Variants of a minibinder against tick thioredoxin domain-containing protein 17

The target is thioredoxin domain-containing protein 17 from Ixodoidea.

Target sequence: MVKQIHVKGFDEFQNVTKSLKSTDVAVCLFTGAEDSAGKNWCPDCVAAKPFIQEALKSAPANATFITCEVGDRAYWKNMGNPFRTTPSLNIQSVPTLLRWGSPKKLDGAQCENPSLIAMLFEEE

Starting binder sequence: GQKERLLRLLEELRYLLTREQYRRTRHAIKYMHLSSNDFWILKYIFGKLRRAGERGDRRRIRKIAKLLMDFVKFIERAERERRRREGGEHQ

Predicted complex (target, then binder):
């Protein structure tokens, strides 16, 4: 029901988010990249996935959910990568869920609570 | 600071919570580590609880109180993990 977009890397993420309007409700997941076998290098990201999927079932139909693979493990460990260094992102761990256009984030085990995830989609 | 503001908000909302819900929430705010994420989440949940209380919406009050307890459990788990890392070398 919620619109889902999947992007890989910072450039694709920027291209998708450039088109978002201030009135759009968008939530972004930053997660490890999948290898050719479909396996995510990030165990915490794997653990959060079923809870995130559960929360999306009740997400508003007019919202957008963007899954962004931050890159492989080596890329992510480079502290100079743009996901970490861009002030409006400032992503310091994966998984991280972010309400686009706001400072609201969930990280680590917070991404394993569907009710908390649902709060990111709520409008004031 | 921010903890004192949260505790004042919690006192205003005490009548909407069971004794145990209030006790655990207060203890977590007062004595445990709260990240910046924890502060915005608690503030947001308290806002939802206040609005439900003002409407007299008992079903919504119970749902929000449960959400609060789920989140307090997360704070408590994080605190146990933090204390284990810091305290494990002294007996």
């Amino acid at each position: 029901m919620v619109k889902q977009i999947h992007v890989k890397g910072f450039d694709e993420f920027q291209n998708v988010t450039k088109s978002l309007k201030s009135t759009d409700v968008a939530v972004c997941l930053f997660t490890g990249a999948e290898d050719s076998a479909g396996k995510n290098w990030c165990p915490d990201c794997v653990a959060a996935k079923p809870f995130i999927q559960e929360a999306l079932k009740s997400a508003p139909a007019n919202a957008t959910f963007i899954t962004c693979e931050v890159g492989d493990r080596a890329y992510w460990k480079n502290m100079g990568n743009p996901f970490r260094t861009t002030p409006s992102l400032n992503i310091q761990s994966v998984p991280t869920l972010l309400r686009w256009g706001s400072p609201k984030k969930l990280d680590g085990a917070q991404c394993e609570n569907p009710s908390l995830i649902a709060m990111l989609f709520e409008e004031e | 600071g921010q903890k004192e503001r949260l505790l004042r908000l919690l006192e205003e909302l005490r009548y909407l919570l069971t004794r145990e819900q209030y006790r655990r929430t207060r203890h977590a705010i007062k004595y445990m580590h709260l990240s910046s994420n924890d502060f915005w989440i608690l503030k947001y949940i308290f806002g939802k609880l206040r609005r439900a209380g003002e409407r007299g919406d008992r079903r919504r009050i119970r749902k929000i109180a449960k959400l609060l307890m789920d989140f307090v459990k997360f704070i408590e788990r994080a605190e146990r993990e933090r204390r284990r890392r810091e305290g494990g070398e002294h007996q």

All structures and mutation effects here are computed, and none has been measured experimentally.

1. The starting binder is the first template, the design to beat, and this candidate changes its helix 3 with Tyr44 to Leu and Lys48 to Tyr. Tyr44 rests against target Met119 and hydrogen-bonds to target Glu122, with which Lys48 forms a salt bridge. The pair is predicted to be very harmful. No reliable binding pose emerges. Losing the ring, the charge pairing or both could be responsible.

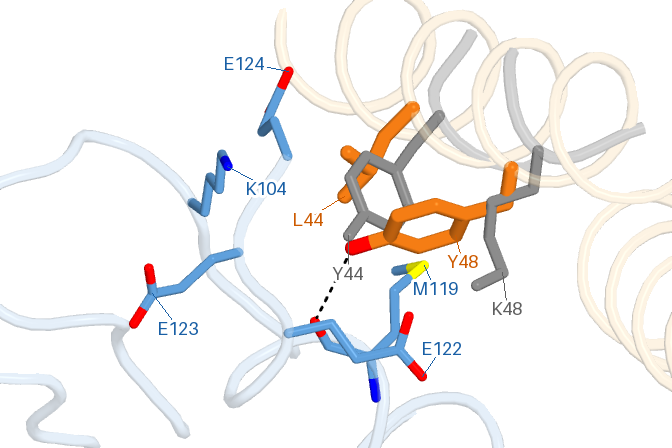
Tyr44 to Leu and Lys48 to Tyr near target Met119 and Glu122, with old side chains in gray, new ones in orange and target residues in blue. These views use one predicted model apiece and draw its polar contacts as dashes; the text follows the consensus of the predictions, so the two can differ.

2. The mutation is Trp40 to Gln, also in helix 3. The tryptophan lies against target Lys104, Met119 and Leu120 and hydrogen-bonds to the backbone of target Lys105. The calculation disfavors the change. Gln40 only grazes target Pro103, and binder Asn37 loses its hydrogen bond to target Asp107. Glutamine can donate a hydrogen bond, but probably cannot replace the broad indole surface.

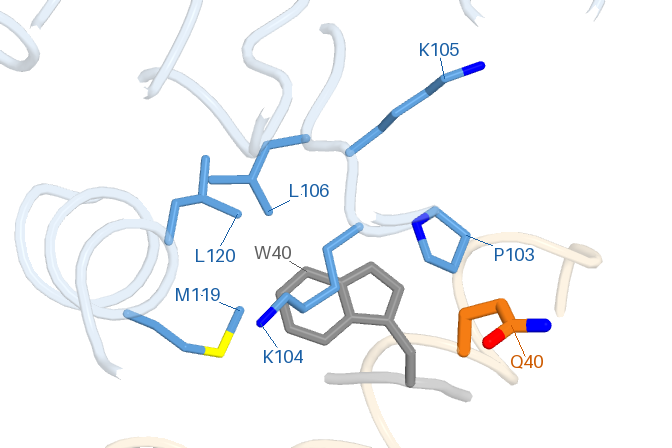
Trp40 to Gln, with target Pro103 through Leu106, Met119 and Leu120.

3. Ile41 to Glu replaces a helix 3 side chain that touches target Leu106. The result is a predicted loss. The binder adopts a different pose, with Glu41 against target Pro103 and salt-bridged to target Lys105. A charge likely fits the original nonpolar site poorly, and a new salt bridge need not mean a better interface.

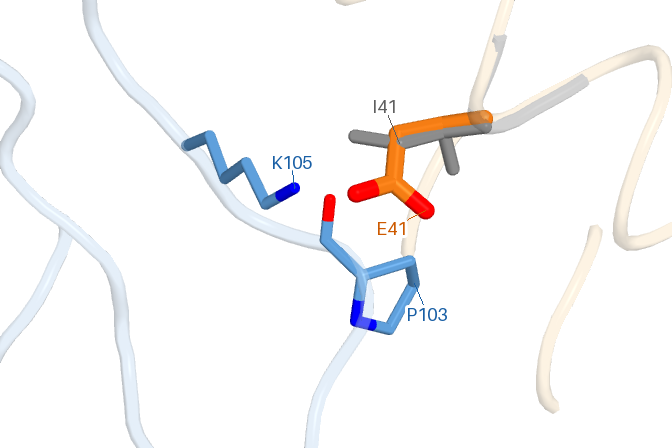
Ile41 to Glu near target Pro103 and Lys105, with the old binder superimposed on the new pose.

4. Trp40 to Asp removes the indole that spans target Lys104, Lys105, Met119 and Leu120. This is predicted to diminish binding. The binder cannot be placed with confidence, plausibly because a short, charged side chain supplies neither the packing surface nor the hydrogen-bond donor.

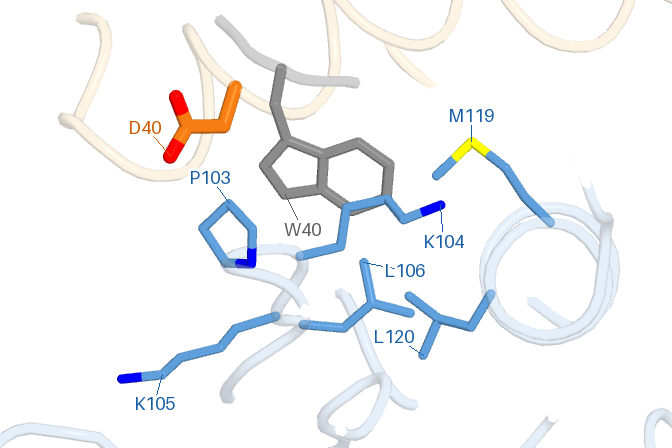
Trp40 to Asp, with target Lys104, Lys105, Met119 and Leu120.

5. In helix 4, Phe74 to Tyr adds a hydroxyl to a ring that contacts target Ala109 and Gln110. The mutation is predicted to be harmless but no improvement, so the template keeps Phe74. Tyrosine touches the same residues, suggesting that the hydroxyl is accommodated without contributing much.

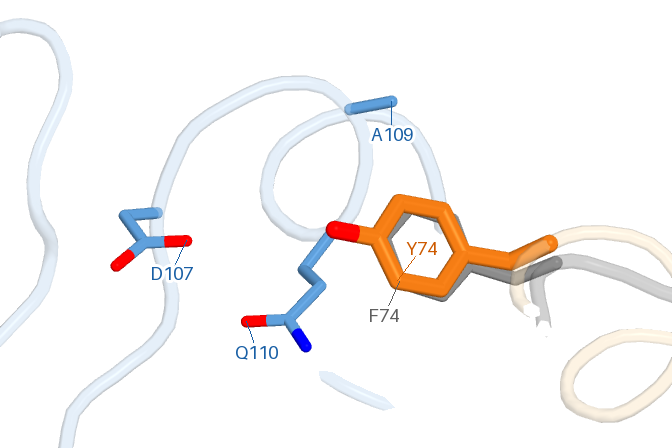
Phe74 to Tyr beside target Asp107, Ala109 and Gln110.

6. Trp40 to Glu puts a longer acid where the indole meets target Lys104, Lys105, Met119 and Leu120. This candidate is a poorer predicted binder. Glu40 hardly reaches target Pro103, binder Ile41 shifts from target Leu106 to Met119, and the hydrogen bonds to target Asp107 and Glu122 disappear. Tryptophan appears to help seat its neighbors as well as making its own contacts.

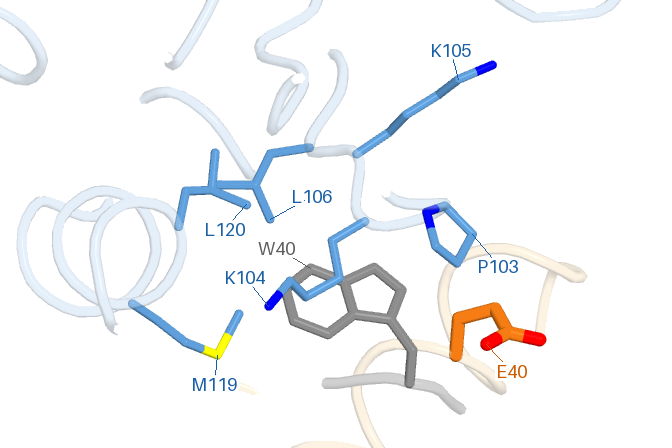
Trp40 to Glu, with target Pro103 through Leu106, Met119 and Leu120.

7. Leu67 to Gln alters a helix 4 residue that leans on target Met119. It is predicted to be helpful, and this candidate becomes the template. Gln67 still touches Met119, while binder Trp40 loses its contact with that residue. These contacts do not explain the gain.

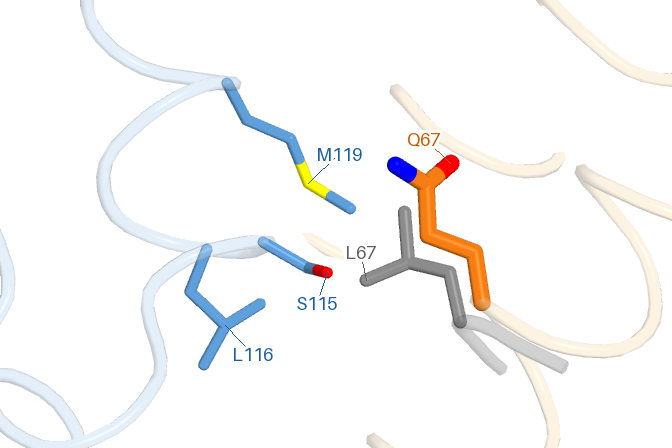
Leu67 to Gln near target Ser115, Leu116 and Met119.

8. Next is Asp38 to Pro in helix 3, where the aspartate hydrogen-bonds to target Gln110. The change is predicted to be harmful. Pro38 merely brushes Gln110, and its side chain cannot make that bond. Proline also lacks a backbone NH and may disturb the local helix.

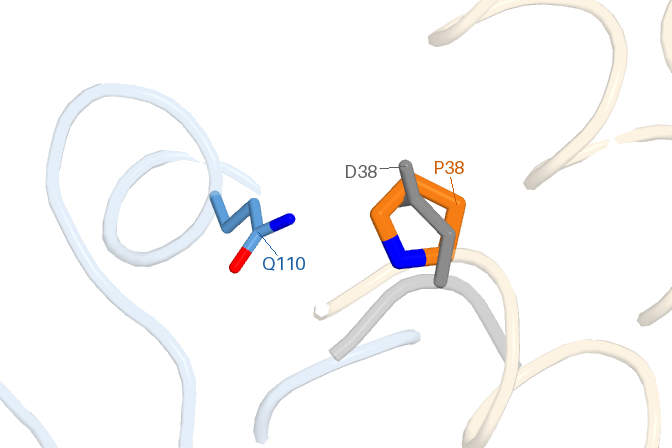
Asp38 to Pro beside target Gln110.

9. Tyr44 to Phe removes a hydroxyl. In the current template, the tyrosine lies against target Met119, Glu122 and Glu124 and hydrogen-bonds to Glu122. The outcome is a large predicted gain, and Phe44 is carried forward. The ring keeps those packing partners and adds target Glu123, while binder Trp40 picks up target Leu106 and Met119. The hydrogen bond is gone, as is a salt bridge from binder Arg51 to target Glu124. Better seating of both aromatic side chains may outweigh these polar interactions, which must compete with water.

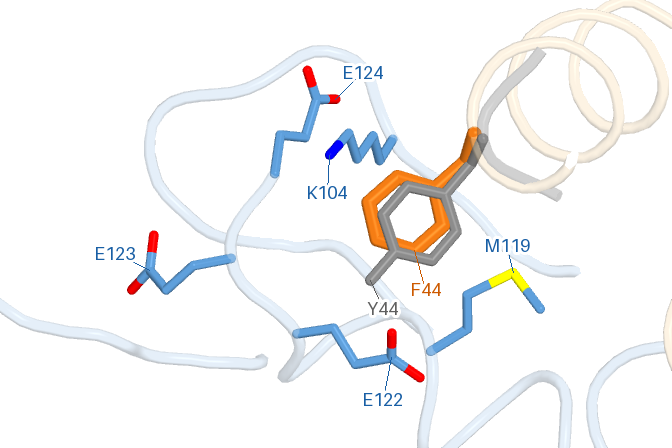
Tyr44 to Phe, with target Met119 and Glu122 through Glu124.

10. This candidate combines Asp38 to Glu with Arg51 to His, both in helix 3. Asp38 hydrogen-bonds to target Gln110, and Arg51 now only skims target Glu124. The combination is disfavored by the calculation. Glu38 keeps the hydrogen bond, His51 has no persistent target contact, and binder Trp40 loses its packing against target Lys105. The longer acid might nudge the helix, but neither mutation is tested alone.

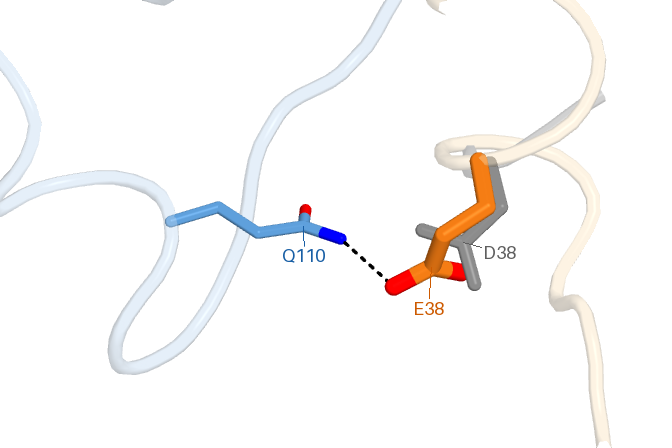
Asp38 to Glu beside target Gln110.

11. Phe44 to Val exchanges the ring lying along target Met119 and Glu122 through Glu124 for a small, branched side chain. Predicted binding diminishes sharply, and no dependable pose is found. Nonpolar character alone seems insufficient here: valine probably lacks the reach, and it is also less comfortable in a helix.

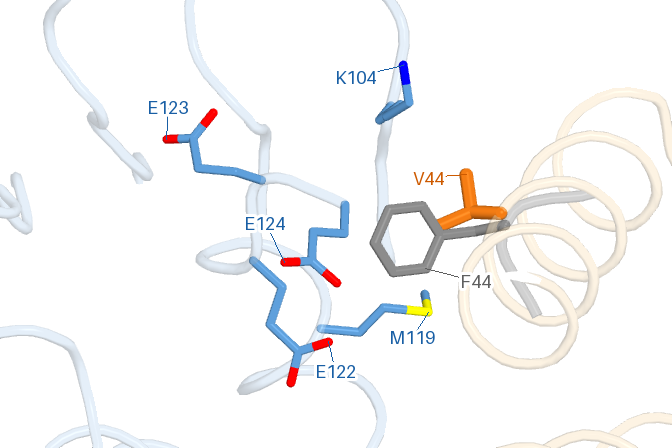
Phe44 to Val, with target Met119 and Glu122 through Glu124.

12. Ile45 to Val and Lys48 to His come together in helix 3. Ile45 touches target Met119, and Lys48 pairs with target Glu122. The candidate is a far poorer predicted binder, with no trustworthy pose to inspect. Valine offers less surface, and histidine is shorter than lysine and mostly uncharged at neutral pH, so either could contribute.

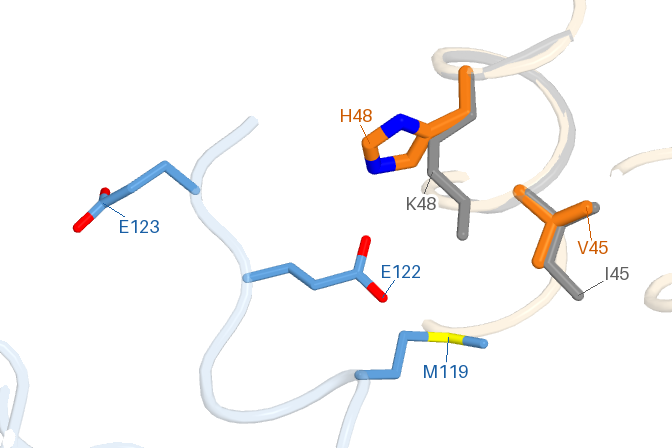
Ile45 to Val and Lys48 to His near target Met119, Glu122 and Glu123, with the variant superimposed on the template's pose.

13. Phe74 to Ile removes the ring next to target Ala109 and Gln110. The predicted effect is neutral, and the template is unchanged. Ile74 contacts target Asn113 instead. Together with the tyrosine result, this suggests a tolerant position that does not require an aromatic ring.

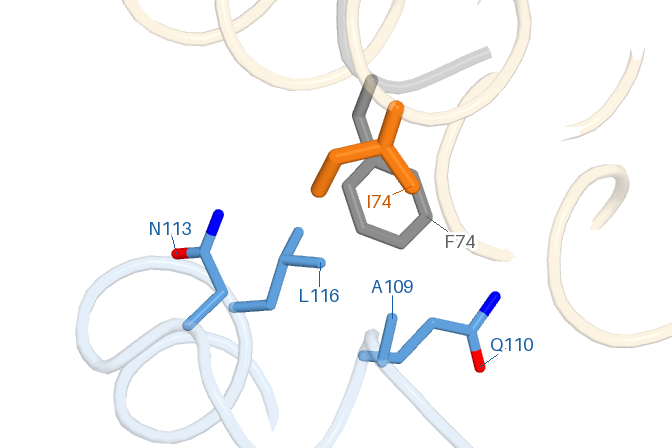
Phe74 to Ile, with target Ala109, Gln110 and Asn113.

14. Helix 4 receives Phe71 to Val and Phe74 to Leu. Phe71 sits against target Leu116, and Phe74 against target Ala109 and Gln110. The pair is predicted to boost binding, and both enter the template. Val71 retains the Leu116 contact and Leu74 the Gln110 contact. Binder Gln67 gains a hydrogen bond to the backbone of target Ser115, binder Asp70 gains one to target Asn113, and binder Ile41 trades target Leu116 for Met119. Smaller side chains may let helix 4 settle closer, though the credit cannot be divided between them.

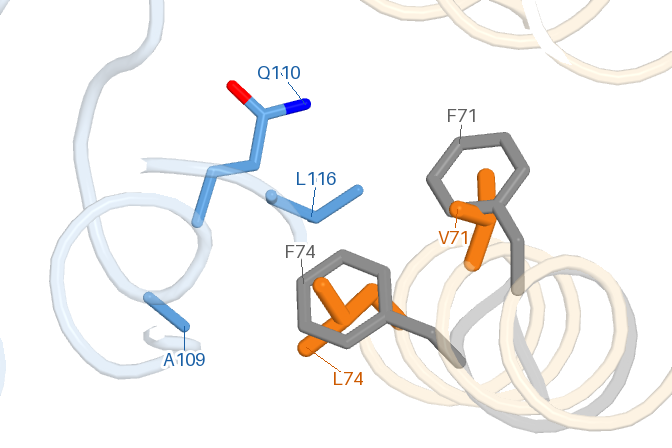
Phe71 to Val and Phe74 to Leu, with target Ala109, Gln110 and Leu116.

15. Ile41 to Tyr is paired with Phe44 to Arg. Ile41 contacts target Leu106 and Met119, while Phe44 covers target Met119 and Glu122 through Glu124. The calculation strongly disfavors this candidate and yields no convincing pose. Although arginine would seem to complement the glutamates, it may replace the ring's packing poorly, and tyrosine may crowd position 41. Their separate effects are unknown.

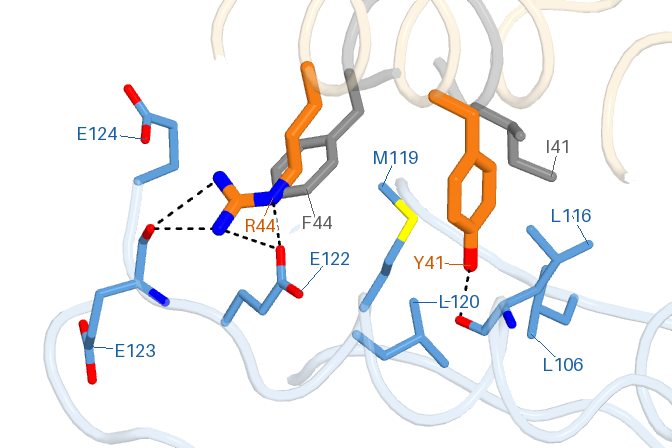
Ile41 to Tyr and Phe44 to Arg, with target Leu106, Met119 and Glu122 through Glu124.

16. Lys43 to Asp in helix 3 accompanies Gln67 to Leu in helix 4. Lys43 has no lasting target contact, while Gln67 hydrogen-bonds to target Ser115. The calculation favors the pair, and both are kept. Asp43 also makes no stable contact. Leu67 rests on target Ser115 and Leu116, and target Met119 gains a contact with binder Lys48 while losing one with binder Ile41. Leucine now has different partners than it did before candidate 7, so the preference at 67 may depend on its surroundings, although Asp43 could instead be helping indirectly.

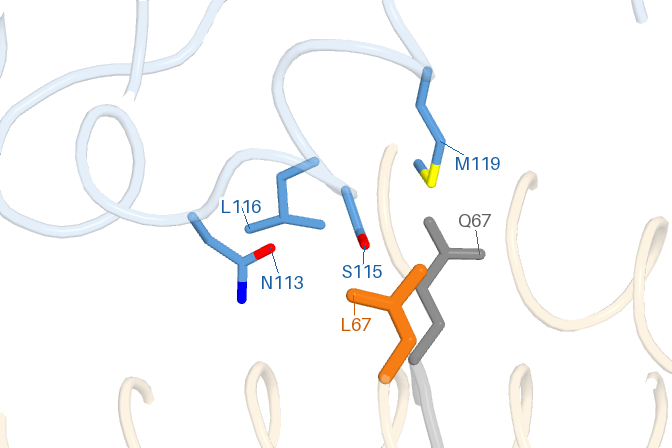
Gln67 to Leu, with target Asn113, Ser115, Leu116 and Met119.

Candidate 16 is the best overall, a far better predicted binder than the start, with a confidently modelled interface. Its net mutations are Lys43 to Asp, Tyr44 to Phe, Phe71 to Val and Phe74 to Leu.

Final binder sequence: GQKERLLRLLEELRYLLTREQYRRTRHAIKYMHLSSNDFWILDFIFGKLRRAGERGDRRRIRKIAKLLMDVVKLIERAERERRRREGGEHQ

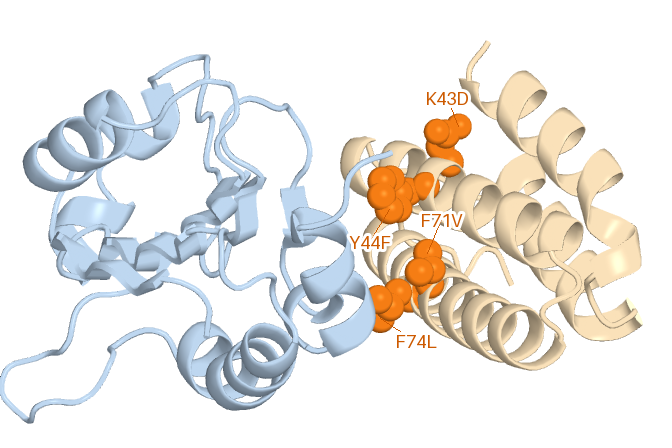
The final complex, with the target in pale blue, the binder in pale orange and side chains that differ from the start as orange spheres.

For this target, the predictions favor two aromatic anchors on binder helix 3. Trp40 spans target Lys104 through Leu106, Met119 and Leu120 and hydrogen-bonds to the Lys105 backbone. Phe44, much preferred to tyrosine, covers target Met119 and the acidic tail. Beside them, the best design keeps nonpolar Ile41 and Ile45 against target Leu106 and Met119, respectively. Polar binder residues flank this core: Asn37 bonds to target Lys105, Asp107 and Gln110, Asp38 to target Gln110, and positively charged Lys48 pairs with target Glu122. Asn37 is never varied, and the evidence for positions 45 and 48 comes only from paired mutations.

On helix 4, the predictions favor moderately sized nonpolar side chains in combination: Leu67 and Val71 against target Leu116, and Leu74 against target Ala109 and Gln110, with binder Asp70 bonding to target Asn113. Position 74 tolerates several shapes, and the choice at 67 may depend on context. The calculations argue against glutamine or acids at 40, glutamate at 41, proline at 38 and, most strongly, every candidate that gives up the aromatic ring at 44.